Client: The target is the ribonuclease P protein component from Microbacteriaceae: MLAKANRLVRADDYRRLVRRGHRVATPHAVVYIAHSDDLRSPRFGFIVAKTVGIAADRNLVRRRLKALSFMAMSGVPAGTEIVIRALPGSAQAGWDILRSEIWDVLSGGVTRK

The starting nanobody is: EVQLVESGGGLVQPGGSLRLSCAASGFTVSRYGMAWFRQAPGKEREGVSGILGSVRFTYYADSVKGRFTISSDNAKNTVYLQMNSLRPEDTAVYYCARLRYLWSNGVDAEDAAYWGKGTLVTVSS

In silico complex, binder last:
């Protein structure tokens, strides 16, 4: 669903976003956002570590975050780079809770104070 | 060709106000991170404020919060810095820049891709 062109793949990009990006925390995720002058379509990275759960749980959360990112992509400005880190509990929270949290962040762009 | 032209600098008394303008050409300001930097004599160039107009994100250095306001007028392709309650330590050459990245924890000179020539602001009695 989320195209290859809309994915962050380089470890250095993940590290820069986690270190210097605008951080927005929700109960089940932390979102890191930055804007670059390379005005390509928005690009997303996902961190779903073993603290989230067993492999099945991590795969479920990864798929949900990718789907939510795809759904929200049209409201995200060109040049935006985003990393979403799943937190413990995210696999058990359910689709509706995770969707609400992620949608609020991504629909708000980088406007968090 | 990317150009940034600052204006609005001058001499002002402490407590006074100035508005700086940065007229941009060769690109659309609302699509990029834009910033004001300043450099006082004998000091390194420091980030003052940044804006990403397309999503209304703004950043202010702690030393200017509550006194300075960054804004943009997309129809005029211009970025502004409203400076109120000016202090002698605000005396500097002020530069407009287009950023490679606009980060949440500051605007660093390393992240600027294009610079204006600067406009002098002097705050003294």
């Amino acid at each position: 669903m989320l195209a290859k062109a809309n994915r962050l793949v380089r470890a250095d990009d993940y590290r820069r976003l986690v270190r210097r990006g605008h951080r927005v925390a929700t109960p089940h995720a932390v979102v890191y956002i930055a804007h670059s002058d390379d005005l390509r379509s928005p690009r997303f990275g996902f961190i779903v570590a073993k603290t989230v759960g067993i492999a099945a749980d991590r795969n479920l959360v990864r798929r949900r975050l990718k789907a939510l990112s795809f759904m929200a992509m049209s409201g995200v400005p060109a040049g935006t780079e985003i990393v979403i880190r799943a937190l413990p509990g995210s696999a058990q929270a359910g689709w509706d809770i995770l969707r609400s949290e992620i949608w609020d962040v991504l629909s708000g762009g980088v406007t968090r104070k | 060709e990317v150009q940034l032209v600052e204006s609005g600098g001058g001499l002002v008394q402490p407590g006074g106000s100035l508005r700086l303008s940065c007229a941009a050409s060769g690109f659309t300001v609302s699509r990029y991170g834009m910033a004001w930097f300043r450099q006082a004599p004998g000091k390194e160039r420091e980030g003052v404020s940044g804006i990403l107009g397309s999503v209304r994100f703004t950043y202010y250095a702690d030393s200017v919060k509550g006194r300075f306001t960054i804004s943009s007028d997309n129809a005029k392709n211009t970025v502004y810095l409203q400076m109120n309650s000016l202090r002698p330590e605000d005396t500097a050459v002020y530069y407009c820049a287009r950023l490679r990245y606009l980060w949440s924890n500051g605007v660093d000179a390393e992240d600027a891709a294009y610079w204006g020539k600067g406009t002098l602001v002097t705050v003294s009695s």

Consultant: All the structures and outcomes here are computed predictions, with no experimental check.

Client: The first candidate is R31->S, in the binder's CDR1. What happens?

Consultant: Predicted binding is essentially unchanged, so the starting design remains the running best. Arginine rests against target L39, whereas serine makes a backbone hydrogen bond to target H35. Elsewhere, binder F57 picks up target T111, while binder S104 loses its hydrogen bonds to target R20 and G21. The gains and losses may cancel.

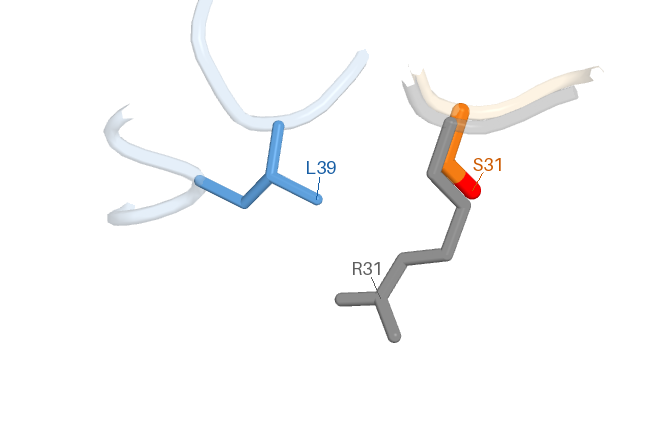
R31->S near target L39, with the old side chain gray, the new one orange and the target blue. Throughout, dashed lines are the polar contacts of just the one model drawn; the text goes by what most predictions agree on, which may be fewer bonds.

Client: What about D108->R, in CDR3?

Consultant: Predicted affinity decreases. Aspartate forms a salt bridge with target R20, and with arginine the binder has no reliable placement. Swapping attraction for repulsion may be the cause, at least with the surrounding loop as it stands.

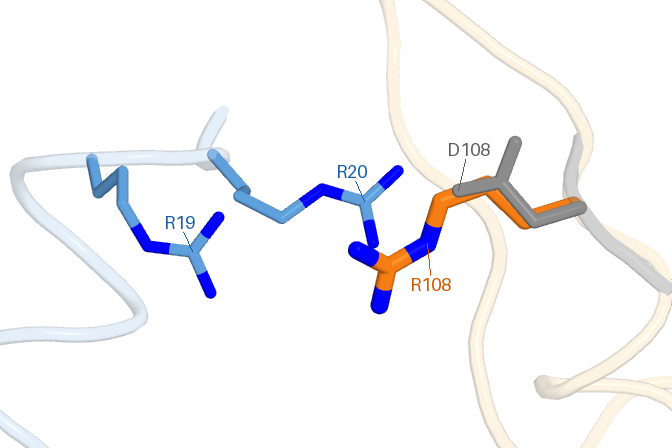
D108->R, overlaid on the earlier pose, beside target R19 and R20.

Client: And Y101->T, in the same loop?

Consultant: It is predicted to weaken binding. Tyrosine hydrogen bonds to target R16 and E81 and also lies against H35 and S36. Threonine keeps a hydroxyl but probably lacks the reach, and its own contacts are uncertain.

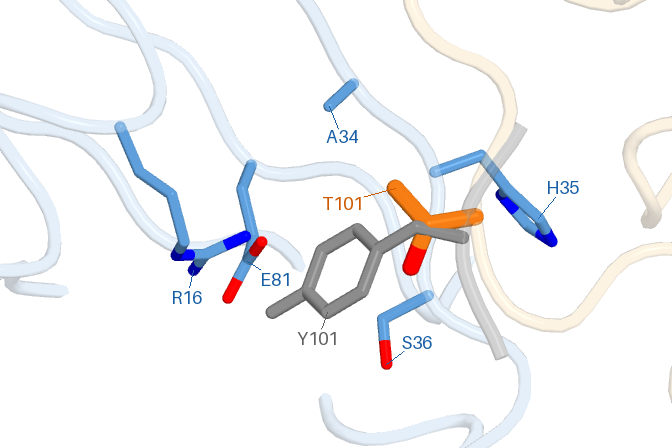
Y101->T among target R16, H35, S36 and E81.

Client: How does Y101->G compare with the running best?

Consultant: Predicted binding is reduced, with no dependable pose. Glycine removes both the ring and the hydroxyl behind those contacts, and may also loosen the loop.

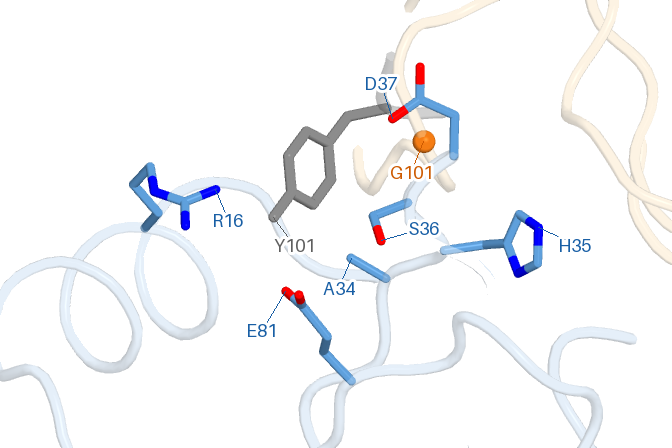
Y101->G, overlaid on the earlier pose, near target R16, H35, S36 and E81.

Client: What does Y32->P do in CDR1?

Consultant: It lowers predicted affinity. Tyrosine sits against target D37 and L39. The new arrangement is unresolved, but proline offers less surface and restricts the backbone, and either could matter.

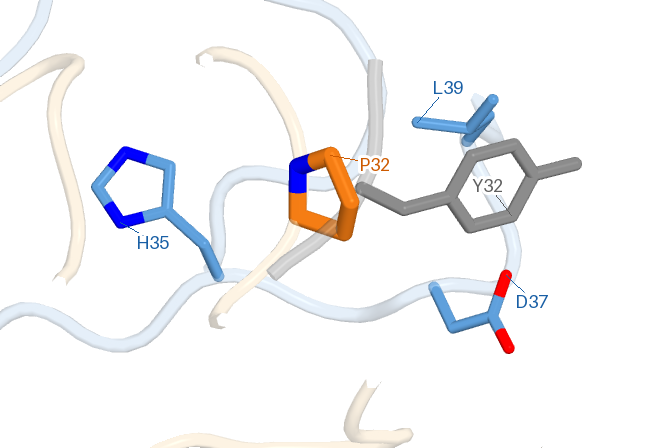
Y32->P beside target H35, D37 and L39.

Client: Suppose G33->A in CDR1 comes with W103->I in CDR3.

Consultant: Together they are predicted to weaken binding. Binder G33 has no consistent target contact, while W103 lies against target R16, R20 and A34. Isoleucine may cover those arginines less well than a flat ring, or alanine may crowd its loop. The pose is uncertain, and the effects cannot be separated.

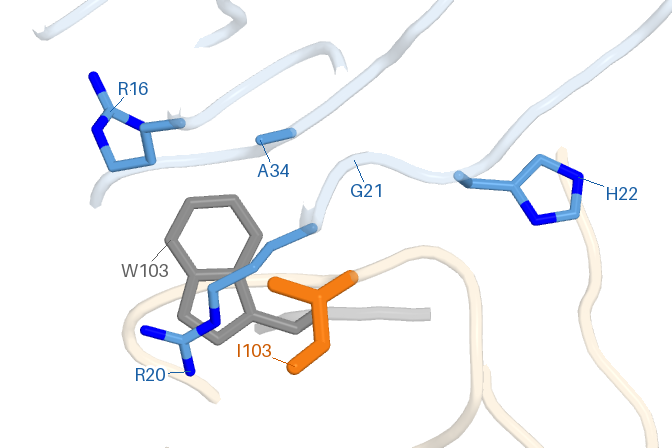
W103->I among target R16, R20 and A34.

Client: Next is L52->F, in CDR2.

Consultant: Predicted affinity falls. Leucine nestles against target H35, and the larger, stiffer phenylalanine may not fit there, though no trustworthy pose is available to show a clash.

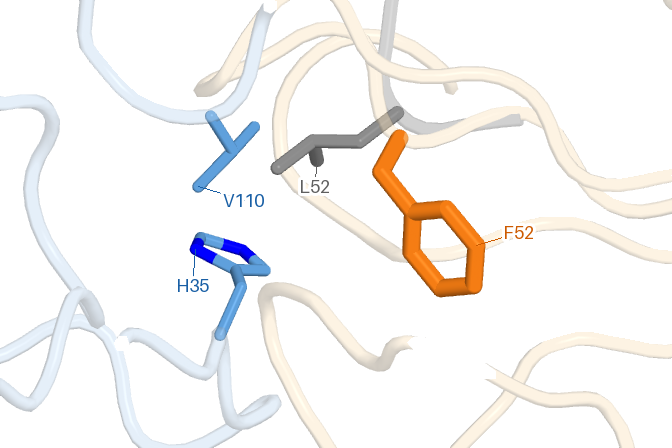
L52->F, overlaid on the earlier pose, near target H35 and V110.

Client: And V55->Q, also in CDR2?

Consultant: Predicted binding stays about level, and the mutation is not kept. Valine touches target P77, V110 and T111, while glutamine finds no lasting partner. That suggests this largely nonpolar contact contributes little.

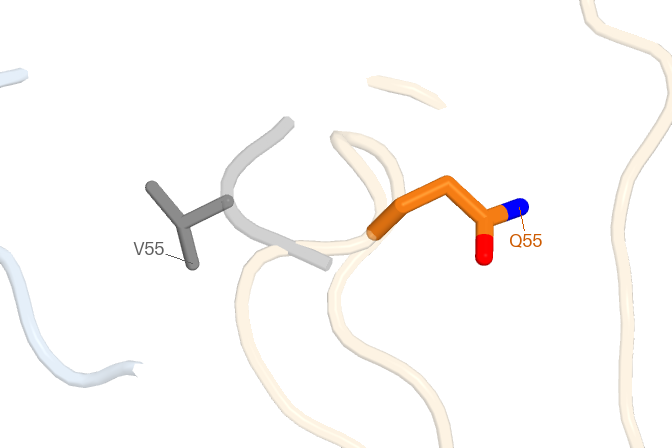
V55->Q, with the old binder overlaid on the new pose and no target residue near enough to draw.

Client: What about L52->G with R100->K, in CDR2 and CDR3?

Consultant: The pair reduces predicted binding and leaves the placement unclear. Glycine removes the side chain that meets target H35. Binder R100 leans on target D37 and shares a backbone hydrogen bond with it, and lysine keeps the charge but changes the shape. Either mutation could be responsible.

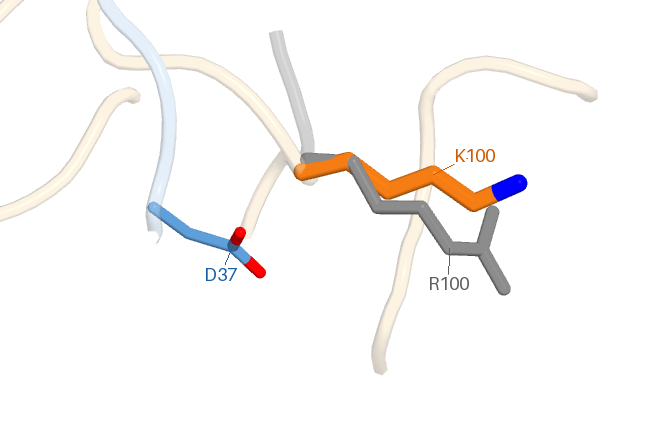
R100->K, overlaid on the earlier pose, beside target D37.

Client: How does W103->R fare alone?

Consultant: Predicted affinity decreases, and no clear pose emerges. The ring that lies against target R16 and R20 gives way to a flexible, positive side chain, which those arginines plausibly repel.

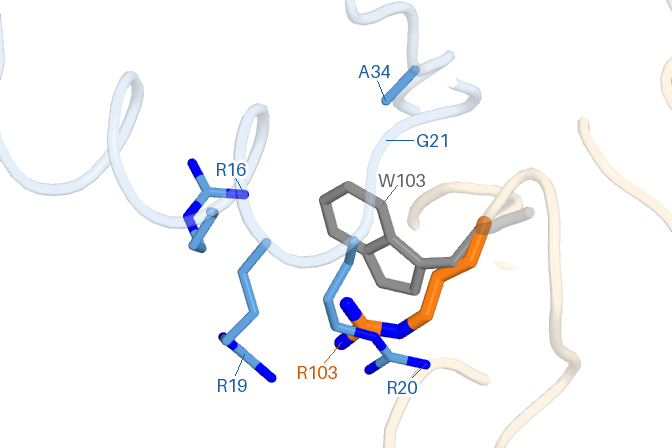
W103->R, overlaid on the earlier pose, near target R16, R20 and A34.

Client: And the opposite charge, W103->D?

Consultant: That is also predicted to weaken binding, again without a reliable pose. With both charges disfavored, the likelier need is a broad aromatic face against the target's arginines and A34.

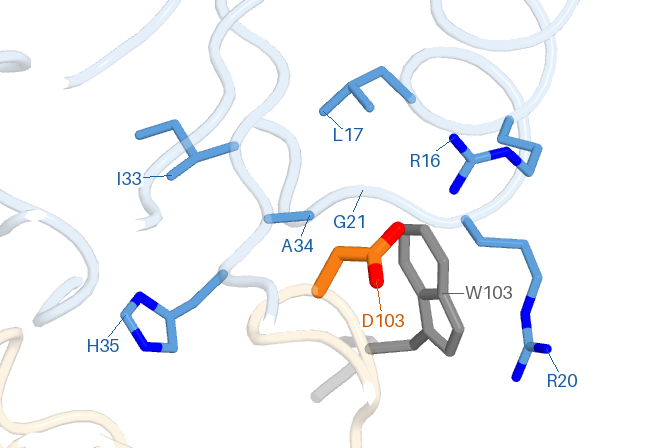
W103->D, overlaid on the earlier pose, near target R16, R20 and A34.

Client: What happens with the neighboring L102->Y?

Consultant: Predicted binding is improved, making this candidate the running best. Both residues make the same backbone hydrogen bond with target H35, so the local contact does not explain the gain. Binder F57 now meets target H22 and I33, while binder R31 leaves target L39 and binder Y101 leaves target R16. The interface may be settling differently.

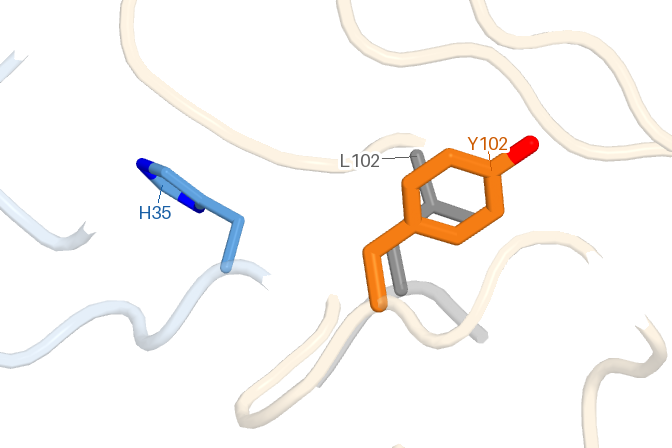
L102->Y beside target H35.

Client: Keeping Y102, what do L52->Y and the CDR3 mutation R98->K do?

Consultant: Predicted affinity drops. In the running best, L52 touches target H35 and R98 forms a salt bridge with target D37. Tyrosine may fit poorly, as phenylalanine seems to, or lysine may bridge less well. The candidate's uncertain pose cannot settle which.

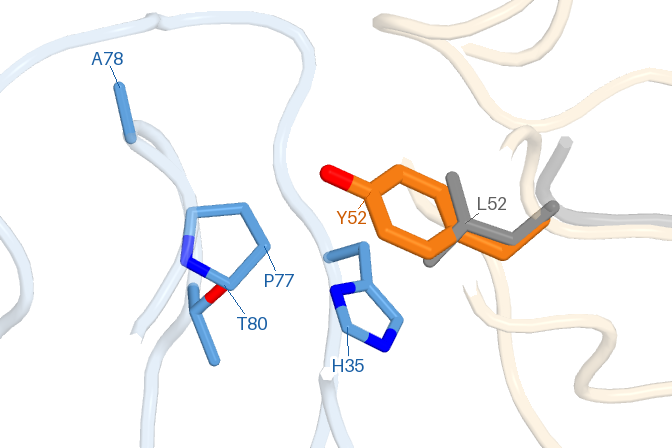
L52->Y among target H35, P77, A78 and T80.

Client: How about V55->A with Y101->P?

Consultant: Predicted binding is greatly reduced, with no credible placement. Here V55 touches target T111, while Y101 rests on target S36 and hydrogen bonds to E81. The earlier single mutations make losing tyrosine the stronger suspect, though this pair does not isolate it.

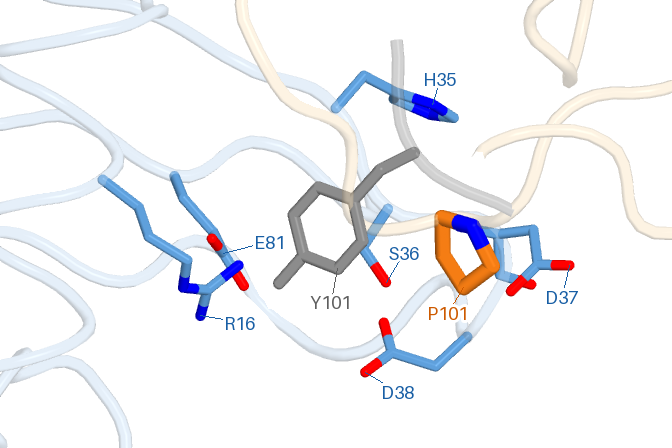
Y101->P, overlaid on the earlier pose, near target R16, S36 and E81.

Client: And R100->H by itself?

Consultant: Predicted affinity decreases sharply. Arginine lies along target D37, with a hydrogen bond between their backbones. Histidine's contacts are unresolved, but it is shorter and mostly neutral, so it may suit that acidic spot less well or disturb the backbone pairing.

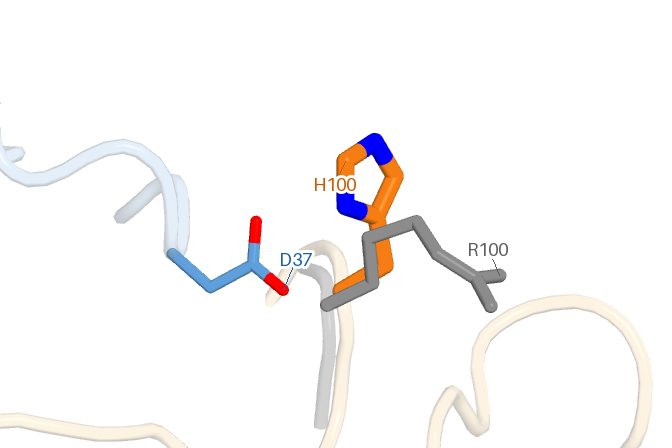
R100->H beside target D37.

Client: What comes of combining W103->Y and D108->R?

Consultant: They are predicted to strengthen binding, and both join the running best. Tyrosine preserves tryptophan's contacts with target R16, R20 and A34 and adds a hydrogen bond to R16. Binder R108 gives up the salt bridge and lies against target R20 despite their like charges, as stacked arginines sometimes do. Since D108->R alone is unfavorable in the starting design, context seems to matter, but neither mutation can take sole credit.

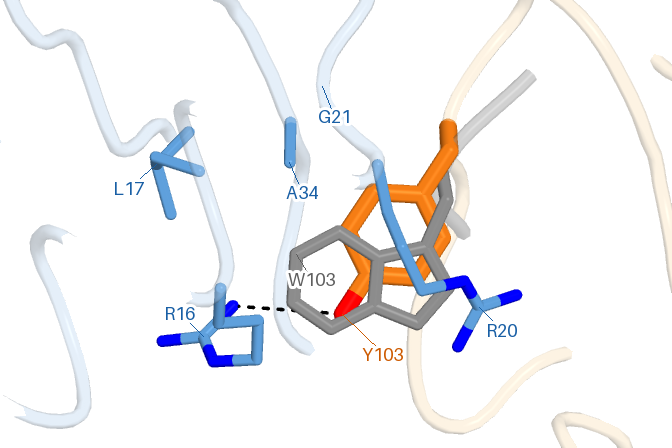
W103->Y among target R16, R20 and A34.

Client: And adding G106->S, in CDR3?

Consultant: Predicted affinity increases, so serine is kept. Glycine has no stable target contact, whereas serine hydrogen bonds to target R20 and may also steady the loop. Binder Y103 shifts from target R16 to G21, giving up its hydrogen bond, while binder Y101 regains target R16 and binder V55 regains target P77.

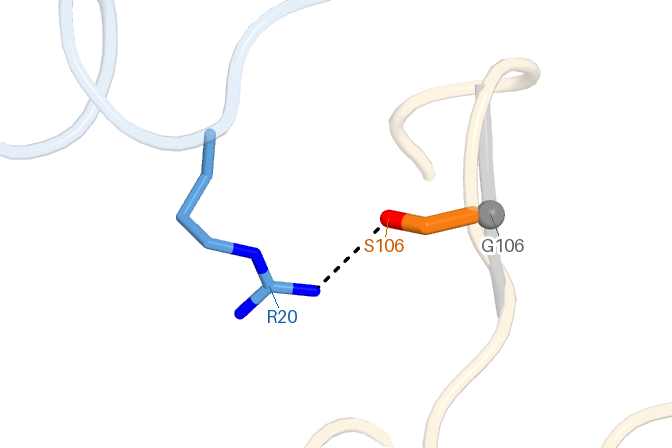
G106->S beside target R20.

Client: Which design is best overall?

Consultant: The one carrying L102->Y, W103->Y, G106->S and D108->R. Its predicted binding is greatly improved over the start, and its interface is modelled with confidence. Its sequence is: EVQLVESGGGLVQPGGSLRLSCAASGFTVSRYGMAWFRQAPGKEREGVSGILGSVRFTYYADSVKGRFTISSDNAKNTVYLQMNSLRPEDTAVYYCARLRYYYSNSVRAEDAAYWGKGTLVTVSS

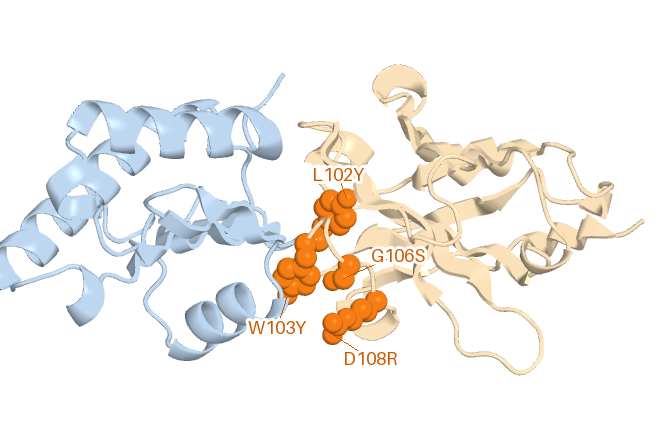
The whole final complex, with the target pale blue, the binder pale orange and the mutated side chains as orange spheres.

Client: So what does this target want from a binder?

Consultant: The predictions favor a CDR3 that pairs its backbone with target D37 and H35 through binder positions 100 and 102, with arginine at 100 and tyrosine at 101 and 102. Position 103 appears to need an aromatic ring against target R20 and A34. Around target R20, the best design offers a hydrogen bond from S106 and salt bridges from E110 and D111, which may help accommodate binder R108.

Supporting contacts come from binder L52 on target H35, binder Y32 on target D37 and L39, and binder R98 bridging to target D37. Binder positions 31 and 55 look more tolerant.

The predictions argue against small residues at binder position 101, charged ones at 103, histidine at 100, proline at 32 and a bulky ring at 52. Arginine at 108 is favored only in company with tyrosines at 102 and 103, so judge that charge together with its neighbors.